Designing a nanobody against a Sulfuracidifex UPF0033 domain-containing protein

Our target is a UPF0033 domain-containing protein from Sulfuracidifex: MEEMDLTSLECPGPFMKVATKLMTEKNLELRVMFKDARCRSMILDAAKLIKCEILEDKNENGIFVIAIKKNGSVEDGSQKDIKLGGC

We start from this nanobody, numbered sequentially along its chain: EVQLVESGGGLVEAGGSLRLSCVASGLTYKYPSMAWFRQVPGQEREFVSHISWSGGSTYYADSVKGRFTISRDNAKNAMYLQMNELKPDDTAVYYCAAGFPFVGGIRDPEWYQFWGQGTQVTVSS

This is the structural model for those sequences.
């Protein structure tokens, strides 16, 4: 499992790092830490769009921890656009 | 390695047309959101147009609305910009950009993960 400490980044930084991984890696197990609740919403929405499995979703002393698993590429062209939150 | 490659730029007289193409490679996610930006030396990059990953939503800067048409061919991982009724003010380097499929933040360059090297469009009066 790859781990990323993104607690020094402000929104949308944590989301942008996760999104880049989702776009470039065919298979991914990723655990990320960050502080901004808006990024939690964006990361969970992105994981849902890519049909990732959510392995962890918790808050430890003001630090959000999300772990996700991506199993291959999304190839279904029937998916609809998703409005993501902004910062 | 992710690459975006633009083509189709050139010199054209005012009132003419050009069609830009951008081909993406190296993505494991098949359907990025895509956009065109343009830049004149000494100025910030300016939003031109955005197309959603499905092709169902298109957006344009006011300065190009009605003259430019964005489209995409997902089988080829390609995006196009048809530019009609070109004006000298359209002269710029045009950049292809790709990002995660979403609607918010589409006009802001910081929301795009990947960028092409640019193609020059020059419109003579």
């Amino acid at each position: 499992m790859e781990e990323m400490d993104l607690t020094s980044l402000e929104c949308p930084g944590p989301f942008m790092k996760v999104a880049t991984k989702l776009m470039t890696e065919k298979n991914l197990e990723l655990r990320v830490m960050f502080k901004d609740a808006r990024c939690r919403s964006m990361i969970l929405d992105a994981a849902k769009l890519i049909k990732c499995e959510i392995l962890e979703d918790k808050n430890e002393n003001g630090i959000f921890v999300i772990a996700i698993k991506k199993n291959g590429s999304v190839e279904d062209g029937s998916q609809k656009d998703i409005k993501l939150g902004g910062c | 390695e992710v690459q975006l490659v633009e083509s189709g730029g050139g010199l054209v007289e005012a009132g003419g047309s050009l069609r830009l193409s951008c081909v993406a490679s190296g993505l494991t996610y098949k359907y990025p959101s895509m956009a065109w930006f343009r830049q004149v030396p000494g100025q910030e990059r300016e939003f031109v147009s955005h197309i959603s990953w499905s092709g169902g939503s298109t957006y344009y800067a006011d300065s190009v609305k009605g003259r430019f048409t964005i489209s995409r061919d997902n089988a080829k991982n390609a995006m196009y910009l048809q530019m009609n009724e070109l004006k000298p003010d359209d002269t710029a380097v045009y950049y292809c950009a790709a990002g995660f499929p979403f609607v918010g933040g589409i006009r802001d360059p910081e929301w795009y993960q990947f960028w092409g090297q640019g193609t020059q469009v020059t419109v003579s009066s």

All the structures and effects here are computed predictions rather than measurements, and real binding may differ.

Round 1 is T28L+Q113L. The binder's Thr28, in CDR1, hydrogen-bonds to the target's backbone from Met23 to Glu25 and to its Lys70 and Ser73. Gln113, in CDR3, rests against target Met16. Predicted binding is essentially unchanged, so we keep the starting design. Leu28 retains only a backbone hydrogen bond to target Met23, while Leu113 also reaches target Ala19, so losses and gains may cancel.

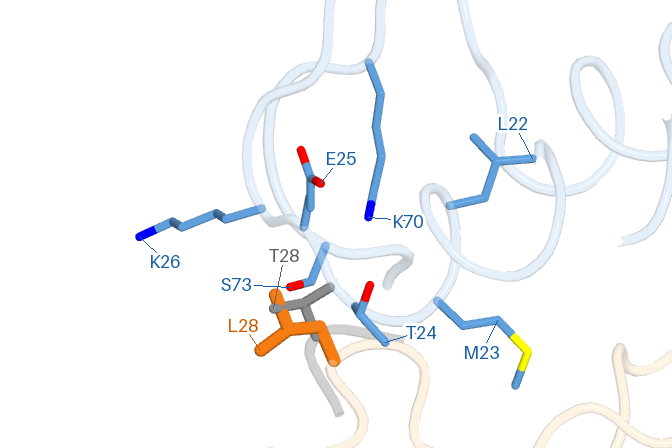
T28L, with the old side chain gray, the new one orange, and target residues including Met23 and Lys70 blue. Only one of the repeated predictions is pictured each time, with dashes for its possible hydrogen bonds; some don't hold up in repeat predictions, and the text doesn't count them.

Round 2, T28I+F100P, changes that threonine along with CDR3's Phe100, which nestles among the target's helical residues, including Phe15, Ala19, Met23, Leu49 and Ile50. This variant is expected to be a far weaker binder. It has no reliable pose, but proline probably cannot fill that hydrophobic pocket and may distort the loop.

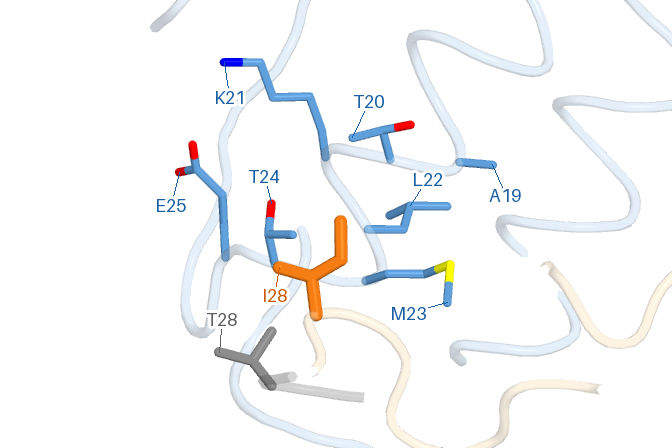
T28I, overlaid on the earlier pose near target Met23, Thr24 and Glu25.

Round 3 combines L27E+K30G+W53H+G99L. The binder's Leu27 contacts target Met23, which its Gly99 only grazes. Its Trp53 lies along target Gln79 to Asp81, and its Lys30 has no steady partner. The combination underperforms in silico. Without a trustworthy pose, we cannot say which mutation is responsible.

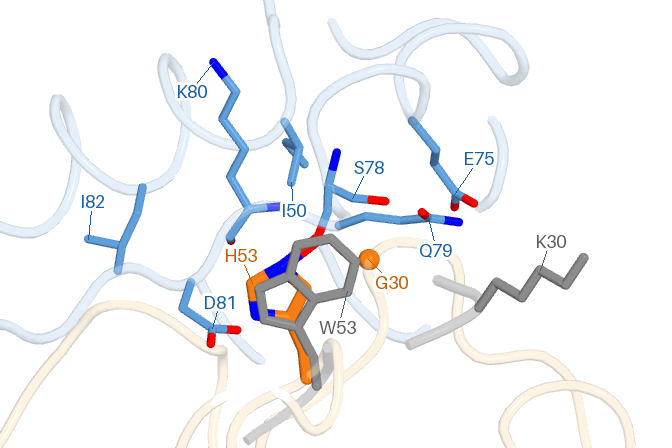
W53H and K30G, with target Glu75 and Ser78 through Ile82.

Round 4 is Y31P+S52A. The binder's Tyr31 skims the target loop from Glu75 to Gly77, and Ser52, in CDR2, hydrogen-bonds to target Asp81. The variant is predicted to bind more weakly. Alanine cannot make that bond, and binder Trp53 stops resting against Asp81. CDR1 picks up target Gln79, apparently without compensating.

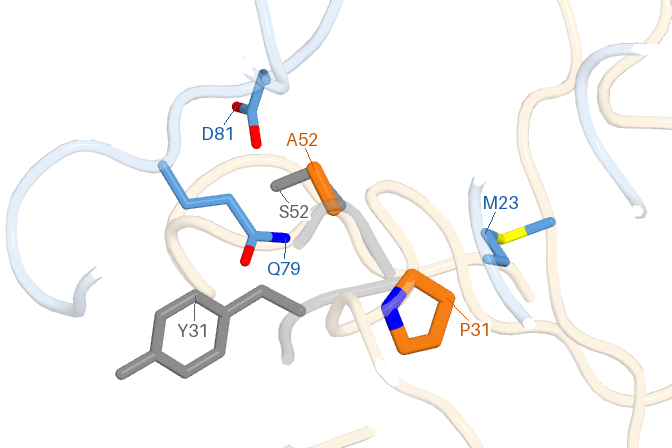
Y31P+S52A near target Met23, Gln79 and Asp81, with the old binder overlaid on the new pose.

Round 5, Y31V+E110W, replaces the same tyrosine and CDR3's Glu110, which brushes target Met16. Predicted binding is reduced. Trp110 settles against target Pro12, but Val31 only grazes target Asp76, and binder Trp53 loses its packing against target Asp81. The loss may outweigh the gain.

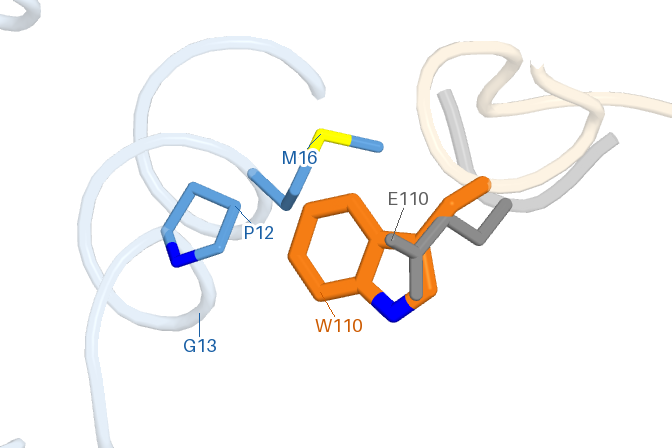
E110W, with target Pro12, Gly13 and Met16.

Round 6 is Q113N, shortening the binder glutamine that lies against target Met16. It outperforms the start in silico and becomes the best design so far. Asn113 keeps that contact and adds hydrogen bonds to the target's Met16 backbone and Thr20. Being one carbon shorter probably puts the amide where this helix can pair with it.

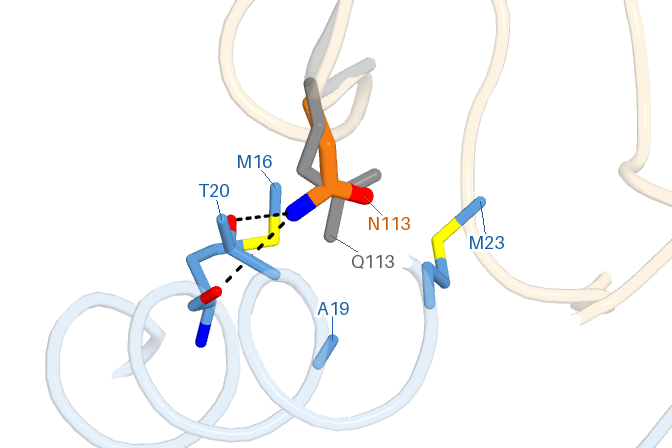
Q113N, with target Met16, Ala19, Thr20 and Met23.

Round 7, F100I, changes the binder's ring in the hydrophobic pocket between the target's helices. We get a design expected to be a weaker binder. Ile100 touches target Ala19, Met23 and Ile82 but loses the target's Phe15, Leu22, Ala46, Leu49 and Ile50. Hydrophobicity alone seems insufficient without the ring's reach.

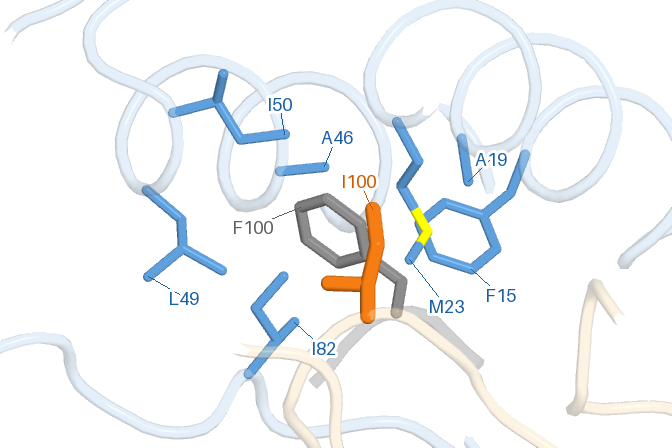
F100I, with target Phe15, Ala19, Met23, Leu49 and Ile82.

Round 8, F100G, removes that pocket-filling side chain altogether. Predicted binding is greatly reduced. No dependable pose emerges, which suggests that the ring anchors the interface.

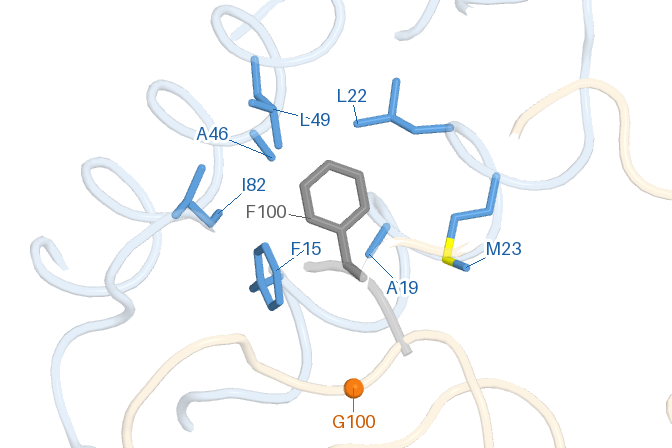
F100G, overlaid on the earlier pose among target Phe15, Ala19, Met23 and Leu49.

Round 9 is N113E, at the binder asparagine bonded to target Met16 and Thr20. The variant is predicted to bind far more weakly. Its placement is uncertain, but glutamate's side chain cannot donate a hydrogen bond to a backbone carbonyl, and its charge probably sits poorly among methionines.

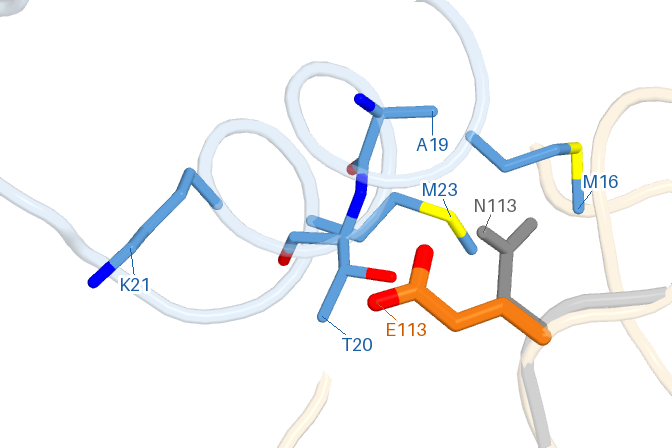
N113E, overlaid on the earlier pose beside target Met16, Thr20 and Met23.

Round 10 is S52P+E110K. In the best design so far, binder Ser52 only brushes target Asp81, and binder Glu110 leans on target Pro12. Predicted binding is improved, and we carry both mutations forward. Lys110 still meets Pro12, Pro52 has no steady partner, and binder Trp53 loses its hydrogen bond to Asp81. These contacts do not explain the gain.

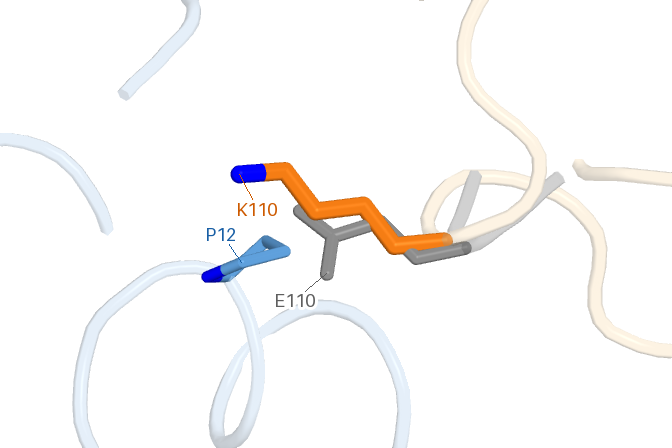
E110K, with target Pro12.

Round 11 tries T28L alone, where the binder's threonine hydrogen-bonds to target Met23, Lys70 and Ser73. It underperforms in silico. Leucine keeps the backbone pairing with Met23 and still lies along target Thr24 to Lys26, but the other bonds vanish. The hydroxyl probably matters, a cost that Q113L or the different background may have masked in round 1.

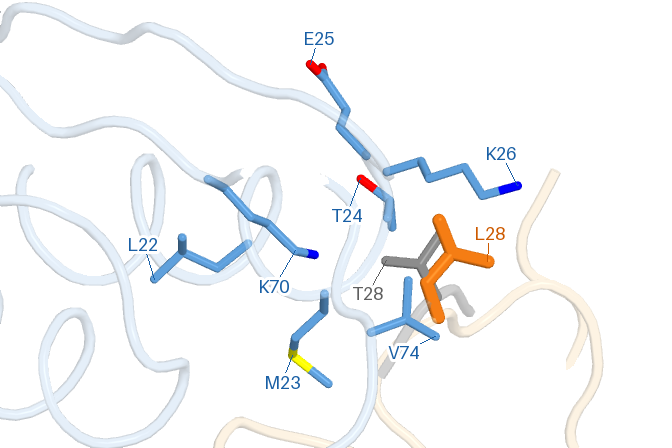
T28L, with target Met23 through Lys26 and Lys70.

Round 12 is Y31G+P32Y+P52S+G105N. Binder Tyr31 rests on target Glu75, binder Pro32 grazes target Met23, and the binder's Pro52 and Gly105 have no steady partners. This design is predicted to bind more tightly and becomes the best design so far, with serine restored at 52. The new residues hardly touch the target, but binder Tyr29 gains a hydrogen bond to target Asp76 and binder Val103 meets target Leu84, while binder Thr28 loses its bond to target Lys70. The loops may be settling differently, though no single mutation can take the credit.

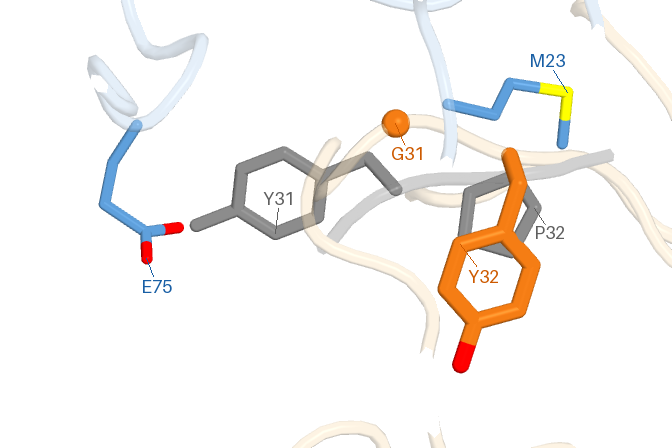
Y31G and P32Y, with target Met23 and Glu75.

Round 13, S52D+F100Y, changes the binder's serine near target Asp81 and its phenylalanine in the pocket. The result is expected to be a much weaker binder. Tyr100 hydrogen-bonds to the backbone of target Ala46 but loses target Ile50 and Leu84, and Asp52 makes no steady contact. Burying a hydroxyl may be costly, the two aspartates may repel, or both.

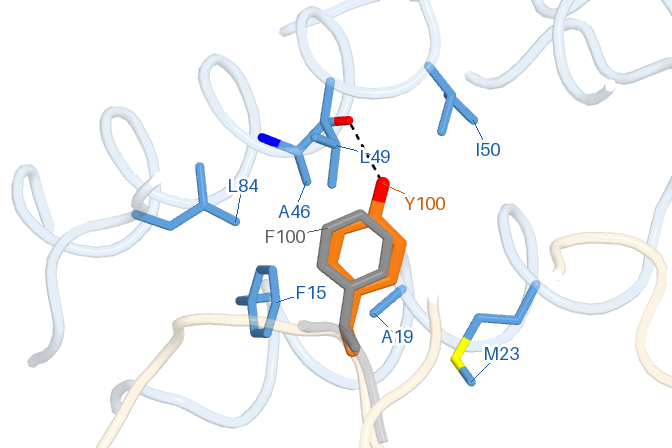
F100Y, with target Phe15, Ala46, Ile50 and Leu84.

Round 14 is K30A+F114W. Binder Lys30 skims target Glu75 and Asp76, while CDR3's Phe114 covers target Thr20, Met23 and Thr24. Predicted binding is sharply reduced. Trp114 touches the same residues and Ala30 still grazes Asp76, so the contacts explain little. The larger ring may fit poorly, or the lysine's charge may be missed beside that acidic loop.

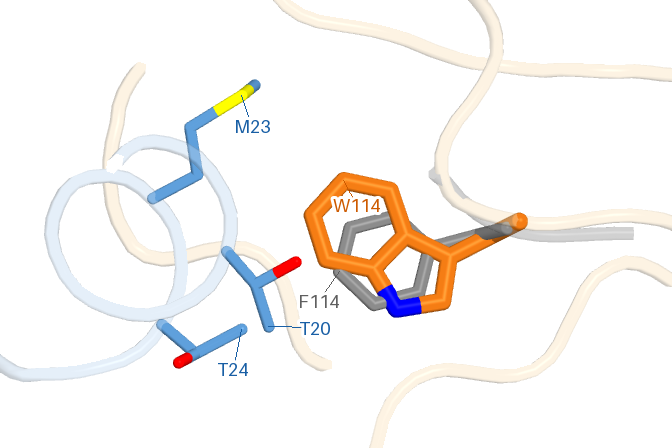
F114W, with target Thr20, Met23 and Thr24.

Round 15, R107G, removes a CDR3 arginine with no lasting target contact. Predicted binding is about the same, so we keep arginine. Glycine also makes no contact, and although binder Tyr29 loses its hydrogen bond to target Asp76, that seems to cost little.

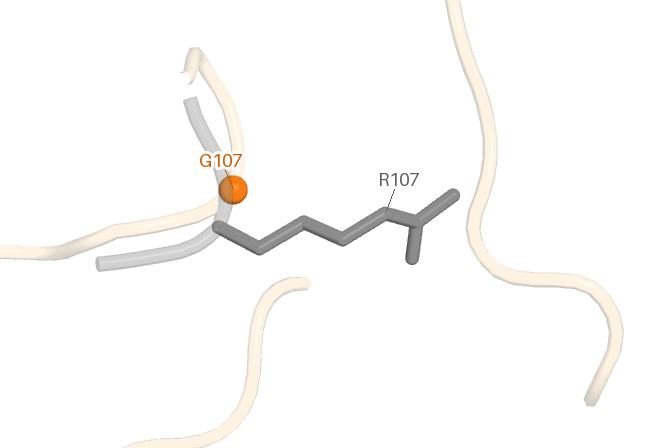
R107G, with no target residue close enough to draw.

Round 16, I106P, changes the neighbouring binder isoleucine, also without a steady partner. The variant performs about equally in silico and is not adopted. Proline stays clear of the target too, which probably explains the tolerance.

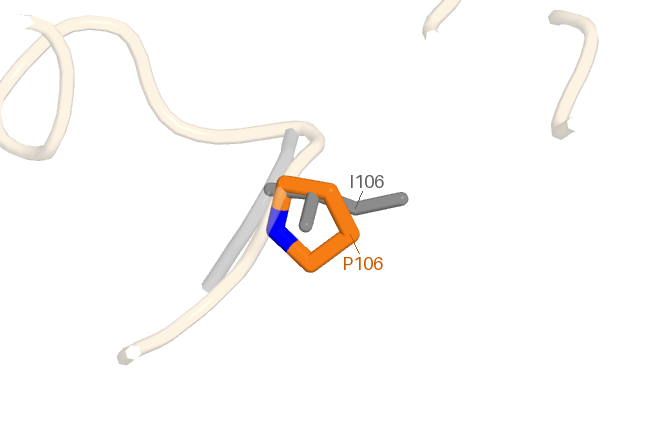
I106P, with no target residue near enough to show.

The overall best is the design from round 12. It carries Y31G+P32Y+G105N+E110K+Q113N and is predicted to bind far more tightly than the start, with a confidently modelled interface.

Here is its sequence: EVQLVESGGGLVEAGGSLRLSCVASGLTYKGYSMAWFRQVPGQEREFVSHISWSGGSTYYADSVKGRFTISRDNAKNAMYLQMNELKPDDTAVYYCAAGFPFVGNIRDPKWYNFWGQGTQVTVSS

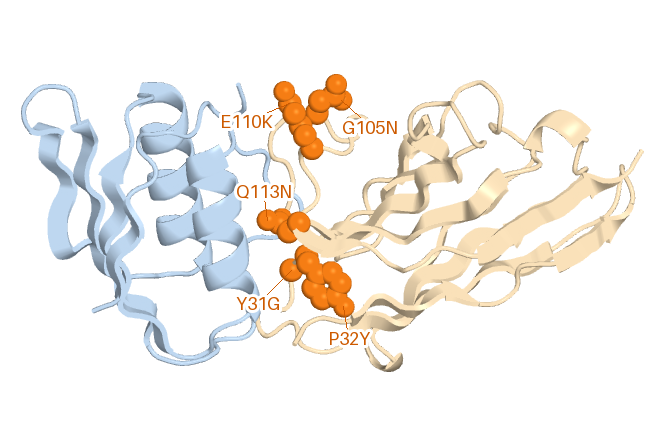
The whole final complex, with the target pale blue, the binder pale orange, and side chains that differ from the start as orange spheres.

So what does this target want? The predictions favor phenylalanine at binder position 100, filling the hydrophobic pocket between the helices, and asparagine at 113, hydrogen-bonding to target Met16 and Thr20. They favor threonine at binder position 28, bonding to the backbone of target Met23. Around these, the best design places its Leu27, Tyr29 and Phe114 against that methionine, its Trp111 against target Pro12, Phe15 and Met42, and its residues 102 to 104 along the target's tail. Lys110, Gly31, Tyr32 and Asn105 in the binder are favored only as parts of combinations, while its positions 106 and 107 tolerate the changes tried.

The predictions argue against shrinking the binder's Phe100, putting an acid at its position 113, or trading its Thr28 for leucine. They also strongly disfavor S52D+F100Y and K30A+F114W, although we cannot divide the blame within either pair.